# Mutating a minibinder against Cerebellin-3

The target is Cerebellin-3 from Hemiptera.

Target sequence: MLSLFVTLTALSGALAANPEPARGVIGQKKLATAVDCSGPVGFTGVGSSKVHPSGLISYKSTLVDHGVGFSRETGEFTVHCPGIYHIAFAAYGNSDNTRVVLRKRTNSEDWKDVLAAGGPHSSGGSNQILLELNVGDQTGLWLKEGTLAPEPIPSTTFTAFRIAKK

Starting binder: MKTFTVKSAKATFDEYDDFYVIRVVFKFKDDDDEEQDTLGTFKYYEEDGEIEEDNEGYYYPEELIDAGEQYIKNFEEIKDKLLNQ

Predicted structure:
């Protein structure tokens, strides 16, 4: 005959409600505020992850990500802090016609081609530019022709940083 | 407490997840009492009219979120204008 004894231990631990966690909780990434452009703004996206159906390149990781606004998953940079930006990119692929295009859009204009690298008889290339960017402007790198090679050492990058406030 | 005023906005449709992305440029006065611009990005779900912030790693002040939601609450009435800018 099996007797079931249920010992109900109701631990109503009134754990004293801890005050809200102090700001700067360990392990939590500190987000930049949308209204504070005093800090550094810059990113480097490294290694192509996915080429979206439109041709927009996304990235496996970032090496630098300050002042945010860059999404490695979409491949888009969205400007929260206006200024003069140095933009540099490189892309290399498996084909001899790899070409990429830096594009920009604003709140009033759709995507426009700005600068290219690579092209016919080339497995890719690199280029750089200074752009004056306003709040709401976006930039990204599009694969226009060819393919991007997956590599253990990444050869596709997208970098921007603000060199001066405006 | 900062006050955010809408300067301009643009919307795009995300066909993969069926929402609108609405980018709103705001004006505000900073701590030095100087006029500045900033961006608030929001998702609008047409199915139920819900609005959520899309902060992209920025912390949005509550006042900015409130201004954005107030501006977008009637998105269906302003939709064509925002999509065609």
């Amino acid at each position: 005959m099996l007797s079931l004894f249920v010992t109900l231990t109701a631990l109503s631990g009134a754990l004293a409600a801890n005050p809200e966690p102090a700001r700067g909780v360990i392990g939590q990434k500190k987000l930049a505020t949308a209204v504070d452009c005093s800090g550094p703004v810059g990113f480097t996206g490294v290694g192509s992850s996915k080429v979206h159906p439109s041709g927009l390149i996304s990235y496996k990781s970032t090496l630098v990500d300050h002042g945010v606004g860059f999404s490695r998953e979409t491949g888009e940079f969205t400007v929260h802090c206006p200024g003069i930006y140095h933009i540099a990119f490189a892309a290399y692929g498996n084909s001899d016609n790899t070409r990429v295009v830096l594009r920009k859009r604003t709140n009033s204009e759709d995507w426009k081609d700005v600068l290219a690298a690579g092209g016919p008889h080339s497995s890719g290339g690199s280029n750089q530019i200074l752009l004056e960017l306003n709040v709401g402007d976006q930039t990204g790198l599009w694969l226009k022709e060819g393919t991007l090679a997956p590599e253990p050492i990444p050869s596709t990058t997208f970098t921007a940083f603000r060199i001066a406030k405006k | 407490m900062k006050t955010f005023t809408v300067k301009s906005a643009k919307a795009t449709f995300d066909e993969y997840d069926d929402f609108y992305v609405i980018r709103v440029v705001f004006k505000f006065k900073d701590d030095d009492d100087e006029e500045q611009d900033t961006l608030g990005t929001f998702k609008y779900y047409e199915e139920d009219g819900e609005i959520e912030e899309d902060n992209e790693g920025y912390y949005y002040p509550e006042e900015l979120i409130d201004a954005g939601e107030q501006y977008i609450k009637n998105f269906e009435e302003i939709k064509d204008k925002l999509l065609n800018q």

All structures and binding changes here are computational predictions, not experimental observations.

## S to L at position 8 and D to W at position 37

This mutant is predicted to bind far more loosely than the starting design, which remains the current lead. Before mutation, binder S8 on strand 1 grazes target N107, and binder D37 on strand 3 rests against target V135. The mutant has no reliable pose. Either larger, nonpolar side chain may fit poorly, but their effects cannot be separated.

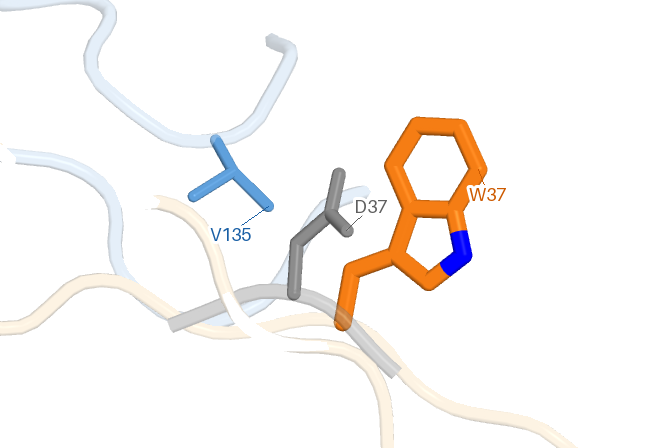
D to W at position 37 near target V135, with the old side chain gray, the new one orange and target residues blue. Only one of the repeated predictions is pictured each time, with dashes for its possible hydrogen bonds; the discussion ignores those that don't recur across predictions.

## Y to F at position 16

Removing this hydroxyl leaves predicted binding on par with the current lead. Binder loop residue Y16 only brushes target P53, and F16 finds no lasting partner. Binder Y60 also loses its packing against target H80. Neither contact appears to contribute much, and the mutation is not kept.

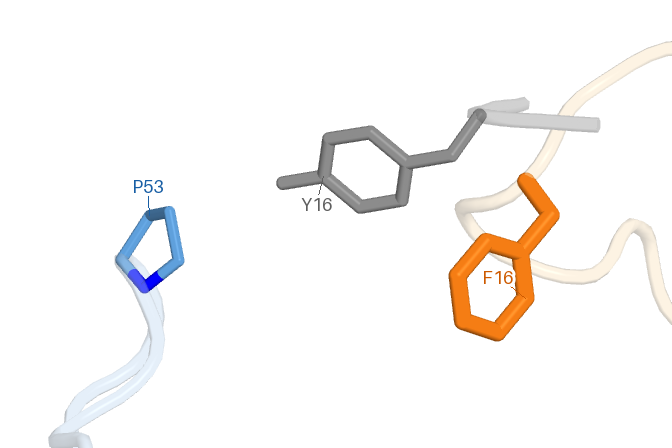
Y to F at position 16, with target P53.

## L to Q at position 39 and E to F at position 56

Together, these mutations reduce predicted binding. In the current lead, L39 on strand 3 lies against target H80 and G136, while binder loop residue E56 skims target V68, G69, T78 and H80. The mutant cannot be placed with confidence. Making a hydrophobic contact polar could be responsible, as could replacing the loop's carboxylate with a ring.

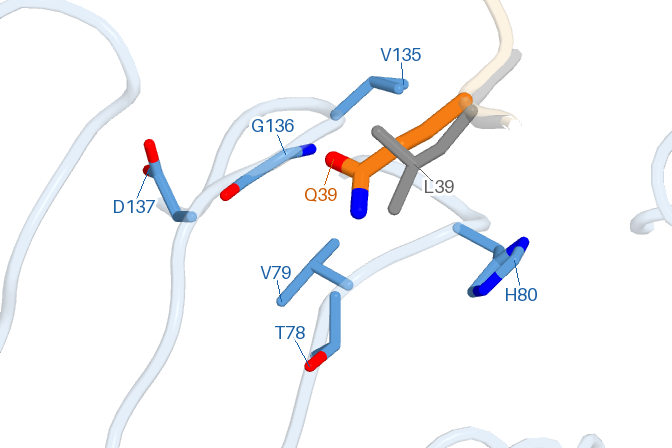
L to Q at position 39, overlaid on the earlier pose, with target H80, V135 and G136.

## R to Q at position 23 and Q to T at position 85

Introducing this pair lowers predicted affinity. Binder R23 on strand 2 leans on target Q138, close to the like charge of target R105, and the binder's terminal Q85 lightly touches target N107 and S108. Glutamine at 23 should ease the repulsion, but it also shortens the side chain. Without a dependable mutant pose, the cause stays open.

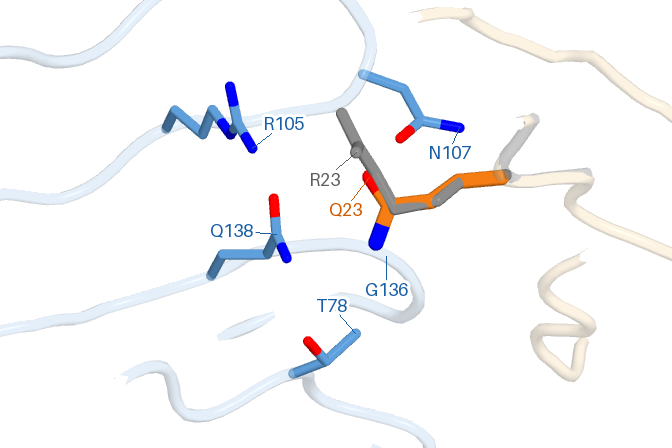
R to Q at position 23, overlaid on the earlier pose, with target R105, N107 and Q138.

## T to A at position 38 and Q to N at position 85

The resulting binder is predicted to hold the target more tightly and becomes the current lead, carrying both mutations forward. On strand 3, binder T38 hydrogen-bonds to the backbone of target A34, whereas A38 only grazes target A34 and V135. At the terminus, the shorter amide of binder N85 turns a glancing contact into a hydrogen bond with the backbone of target N107. One bond is traded for another, and neither mutation can be credited alone.

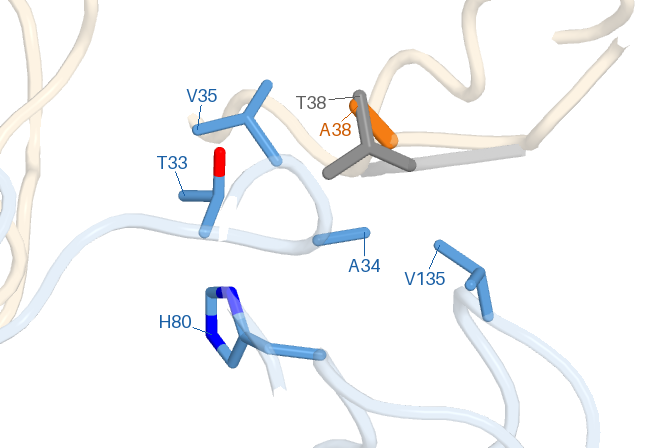
T to A at position 38, with target A34, V35 and V135.

## L to S at position 39

In predicted binding, this mutant is far inferior to the current lead. Binder L39 covers target H80 and G136, while the serine mutant has no convincing pose. A small polar side chain probably cannot replace leucine's nonpolar surface.

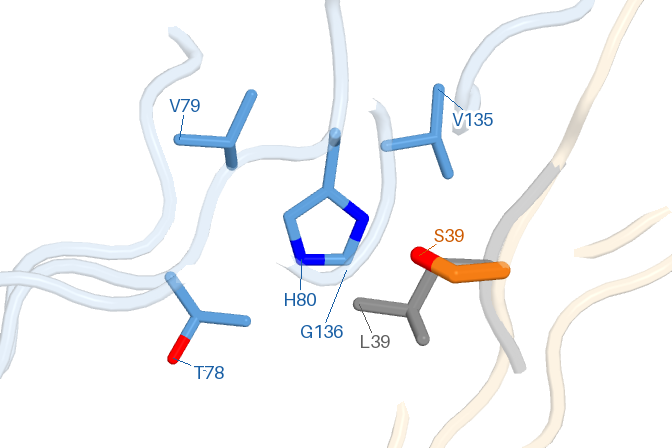
L to S at position 39, overlaid on the earlier pose, with target H80, V135 and G136.

## Y to A at position 60

This mutation leaves computed binding essentially unaltered and is not kept. In the current lead, loop residue Y60 makes only slight contact with target H80. Binder A60 instead brushes target A34 in a shifted pose, so the ring seems dispensable.

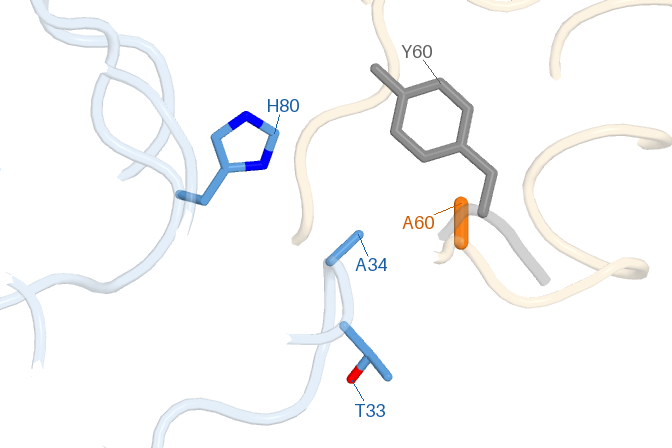
Y to A at position 60, with target T33, A34 and H80.

## Y to V at position 58

Introducing valine keeps predicted affinity about level, and the current lead stands. Binder loop residue Y58 spreads across target A32, T33, G67, V68 and H80, and hydrogen-bonds to the G67 backbone. Binder V58 settles against target A34 and H80 as the pose moves, and binder S8 loses its hydrogen bond to target N107. The lost contacts would suggest a penalty, but the new hydrophobic packing may compensate.

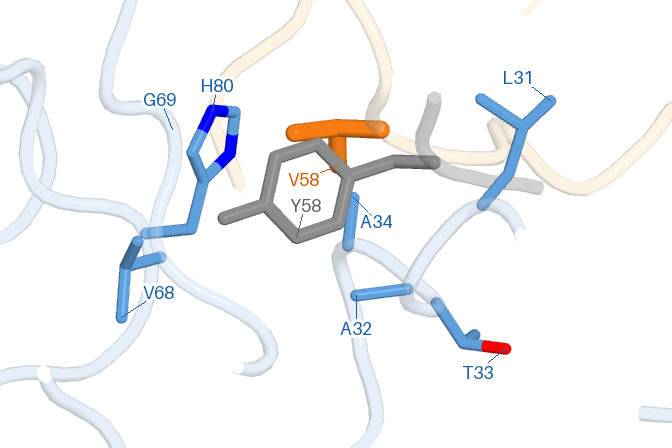
Y to V at position 58, with target A32, T33, A34, V68 and H80.

## F to Y at position 28

This mutant is modelled as binding about as tightly as the current lead and is not adopted. On binder strand 2, either ring rests on target V35, although the pose shifts. The shared ring probably matters more than the added hydroxyl.

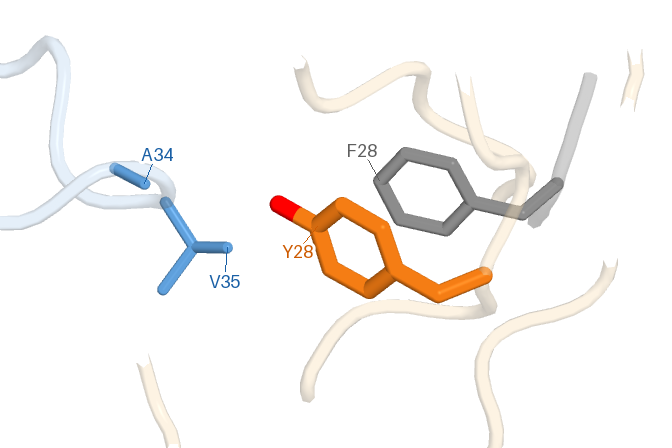
F to Y at position 28, with target A34 and V35.

## F to Y at position 28 and N to S at position 85

The pair leaves expected binding on par with the current lead, and neither mutation is kept. The pose moves, with binder Y28 preserving the contact with target V35. Binder S85 loses the hydrogen bond to the backbone of target N107 and finds no stable replacement, suggesting that this bond is not essential.

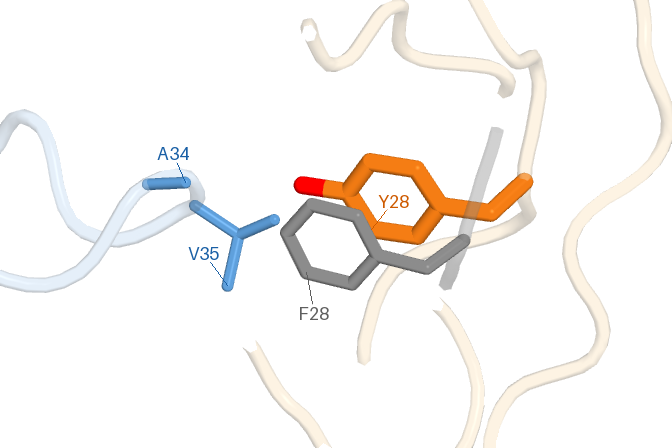
F to Y at position 28 in the double mutant, with target A34 and V35.

## R to A at position 23

This truncation reduces predicted binding. Binder R23 lies against target Q138 and has a backbone hydrogen bond with target N107, whereas A23 merely grazes N107. The pose shifts, bringing binder K10 near the like charge of target R105. Arginine's contacts apparently outweigh its own repulsion from that residue.

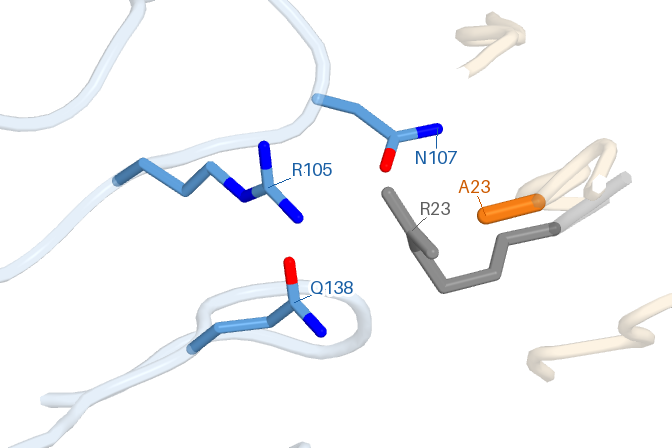
R to A at position 23, with target R105, N107 and Q138.

## L to W at position 39

Introducing tryptophan sharply lowers predicted affinity. Leucine fits against target H80 and G136, but no trustworthy pose emerges with the bulky indole. Since serine also fares badly, this site seems to require a particular size and shape as well as hydrophobicity.

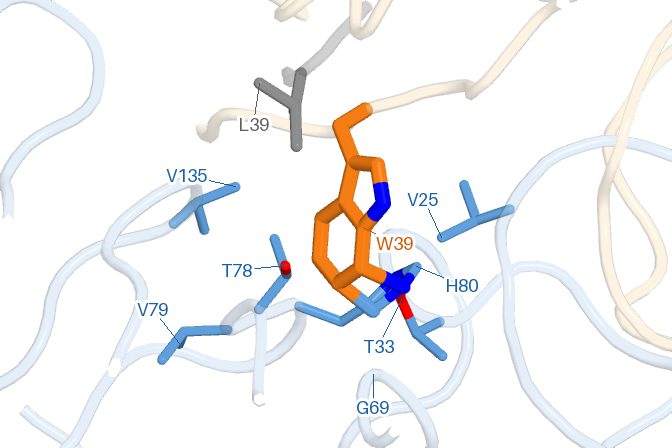
L to W at position 39, overlaid on the earlier pose, with target T78, V79, H80 and V135.

## D to E at position 37

The longer acid gives a binder predicted to be looser than the current lead. Both side chains rest on target V135 and carry the same charge, so the contacts do not explain the loss. The pose does shift, perhaps to accommodate the extra methylene.

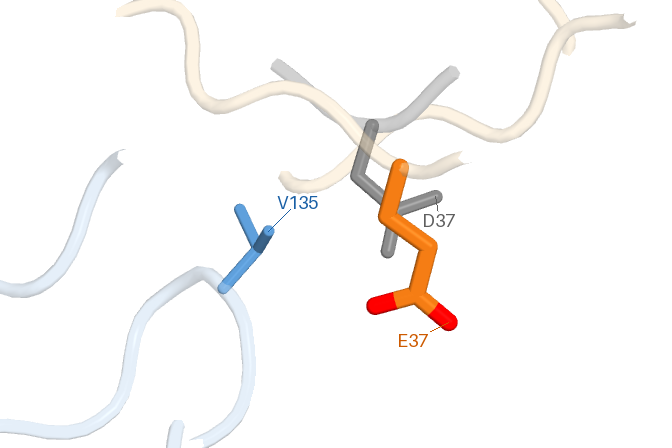
D to E at position 37, with target V135.

## N to H at position 55 and N to Q at position 85

This mutant roughly matches the current lead in computed binding and is set aside. Binder loop residue N55 has no consistent target partner, and H55 only skims target H80. Binder Q85 gives up the hydrogen bond to target N107 for a light touch, while binder K10 approaches the like-charged target R105. Again, the terminal bond appears optional.

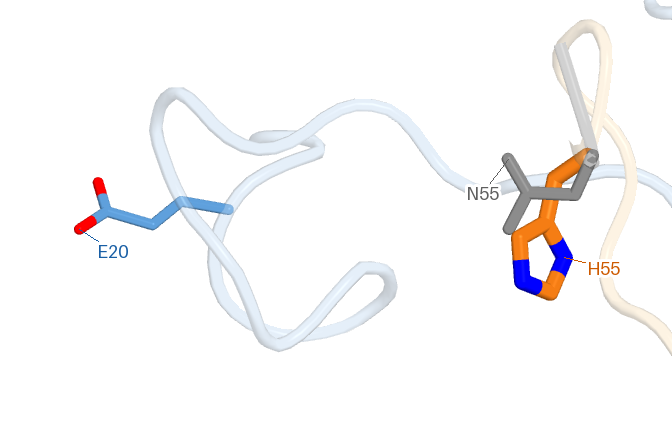
N to H at position 55, with target E20.

## F to D at position 4 and E to D at position 53

These mutations reduce modelled binding. Binder loop residue F4 sits against target V35, a contact that D4 lacks. On strand 4, binder E53 packs and forms a salt bridge with the target's R23, while the shorter D53 only brushes target P21.

In the shifted pose, binder F28 and P61 also leave target V35, and binder Y58 leaves target A32, though binder Y16 gains packing against target P53. Either the disrupted hydrophobic cluster or the missing salt bridge could account for the decline.

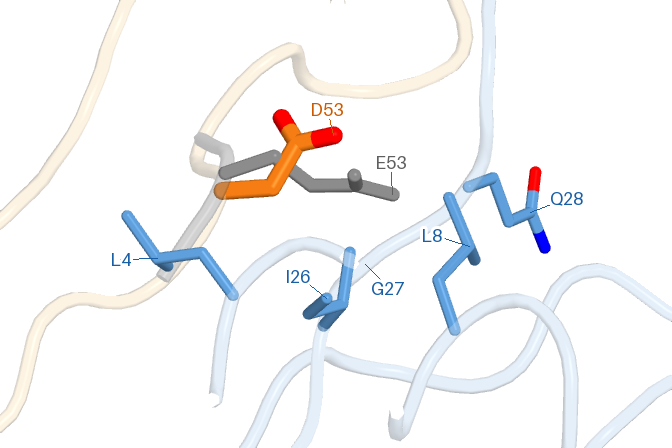
E to D at position 53, with the old binder overlaid on the new pose and target I26, G27 and Q28 shown.

## R to N at position 23

Introducing asparagine lowers expected affinity. The pose moves, and arginine's contacts with target Q138 and N107 give way to faint ones with target T78 and Q138. As with alanine, removing the charge does not seem to repay the lost reach.

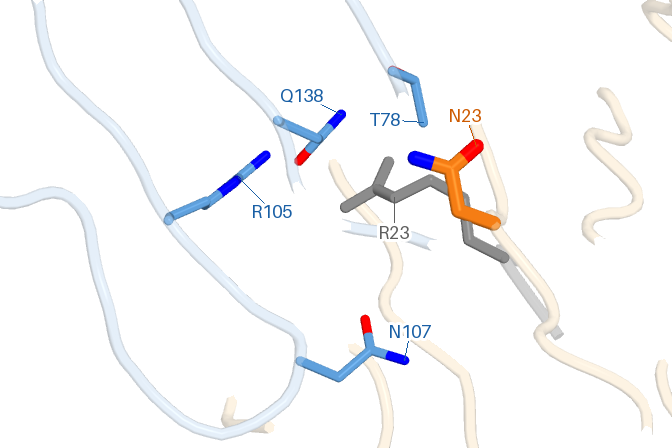
R to N at position 23, with target T78, R105, N107 and Q138.

## F to S at position 28 and L to F at position 39

This mutant is predicted to bind much more loosely than the current lead. It alters two hydrophobic contacts, binder F28 on target V35 and binder L39 on target H80 and G136, and yields no reliable pose. The result fits the sensitivity of position 39, but losing the ring at 28 may also contribute.

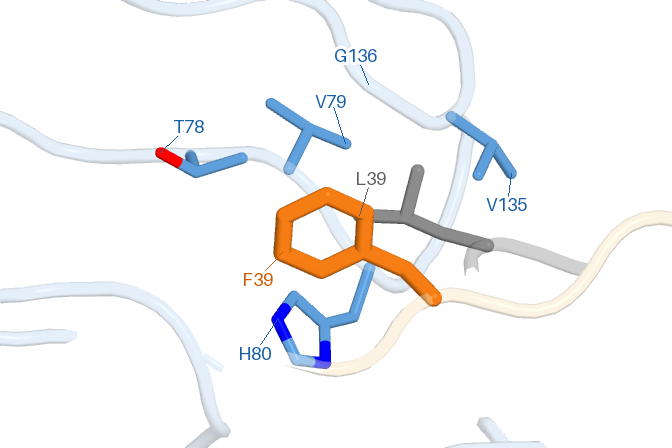
L to F at position 39, with target H80, V135 and G136.

## T to D at position 12

In predicted binding, this mutant is far superior to the current lead and replaces it. On strand 1, binder T12 hardly reaches target R105, whereas D12 forms a salt bridge with it. Elsewhere, binder A9 gains a backbone hydrogen bond with target N107, binder K10 packs against target R105, and binder R23 forms a salt bridge with target E76. The carboxylate plausibly offsets the crowding of positive charges here and helps the neighbouring contacts form.

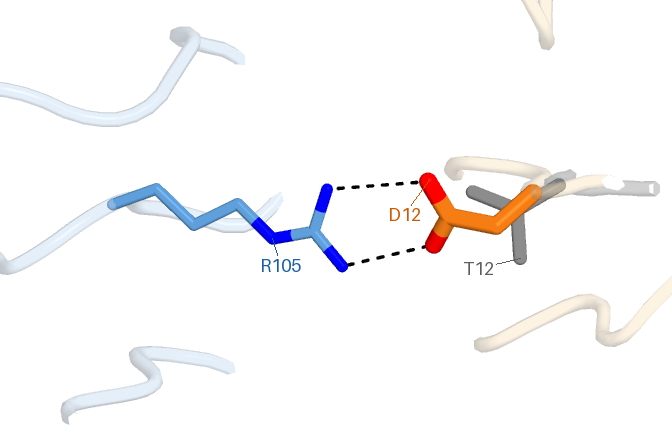
T to D at position 12, with target R105.

## The resulting design and what the predictions favor

The best design carries T to D at position 12, T to A at position 38 and Q to N at position 85. It is predicted to bind far better than the start, with a confidently modelled interface.

Final binder: MKTFTVKSAKADFDEYDDFYVIRVVFKFKDDDDEEQDALGTFKYYEEDGEIEEDNEGYYYPEELIDAGEQYIKNFEEIKDKLLNN

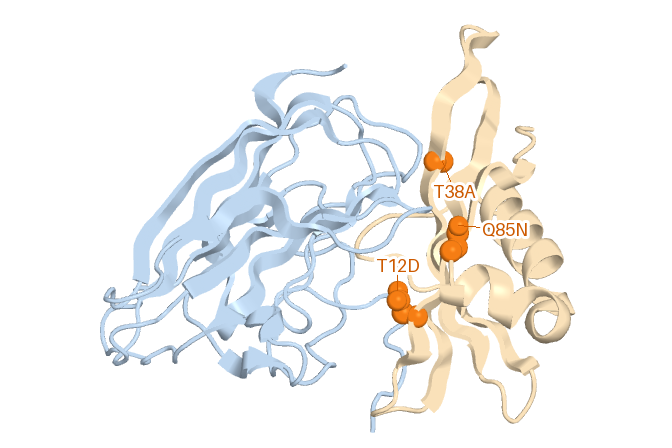
The final complex, with the target pale blue, the binder pale orange and side chains that differ from the start as orange spheres.

The predictions favor an acidic side chain at binder position 12, facing target R105, and a long arginine at 23, reaching target E76 and Q138. They favor leucine at binder position 39 against target H80 and G136, and aspartate over glutamate at 37. Binder F4, F28 and P61 supply nonpolar surface around target V35, with tyrosine tolerated at 28. Binder Y59 pairs its backbone with target A32 and A34, though no mutant tests that position.

Binder positions 16, 55, 58, 60 and 85 appear more forgiving, even where the contacts look extensive. The predictions argue against polar or aromatic replacements at 39 and against shortening 23. Less certainly, because the evidence comes from paired mutations, they also argue against stripping the binder's aromatic rings from around target V35.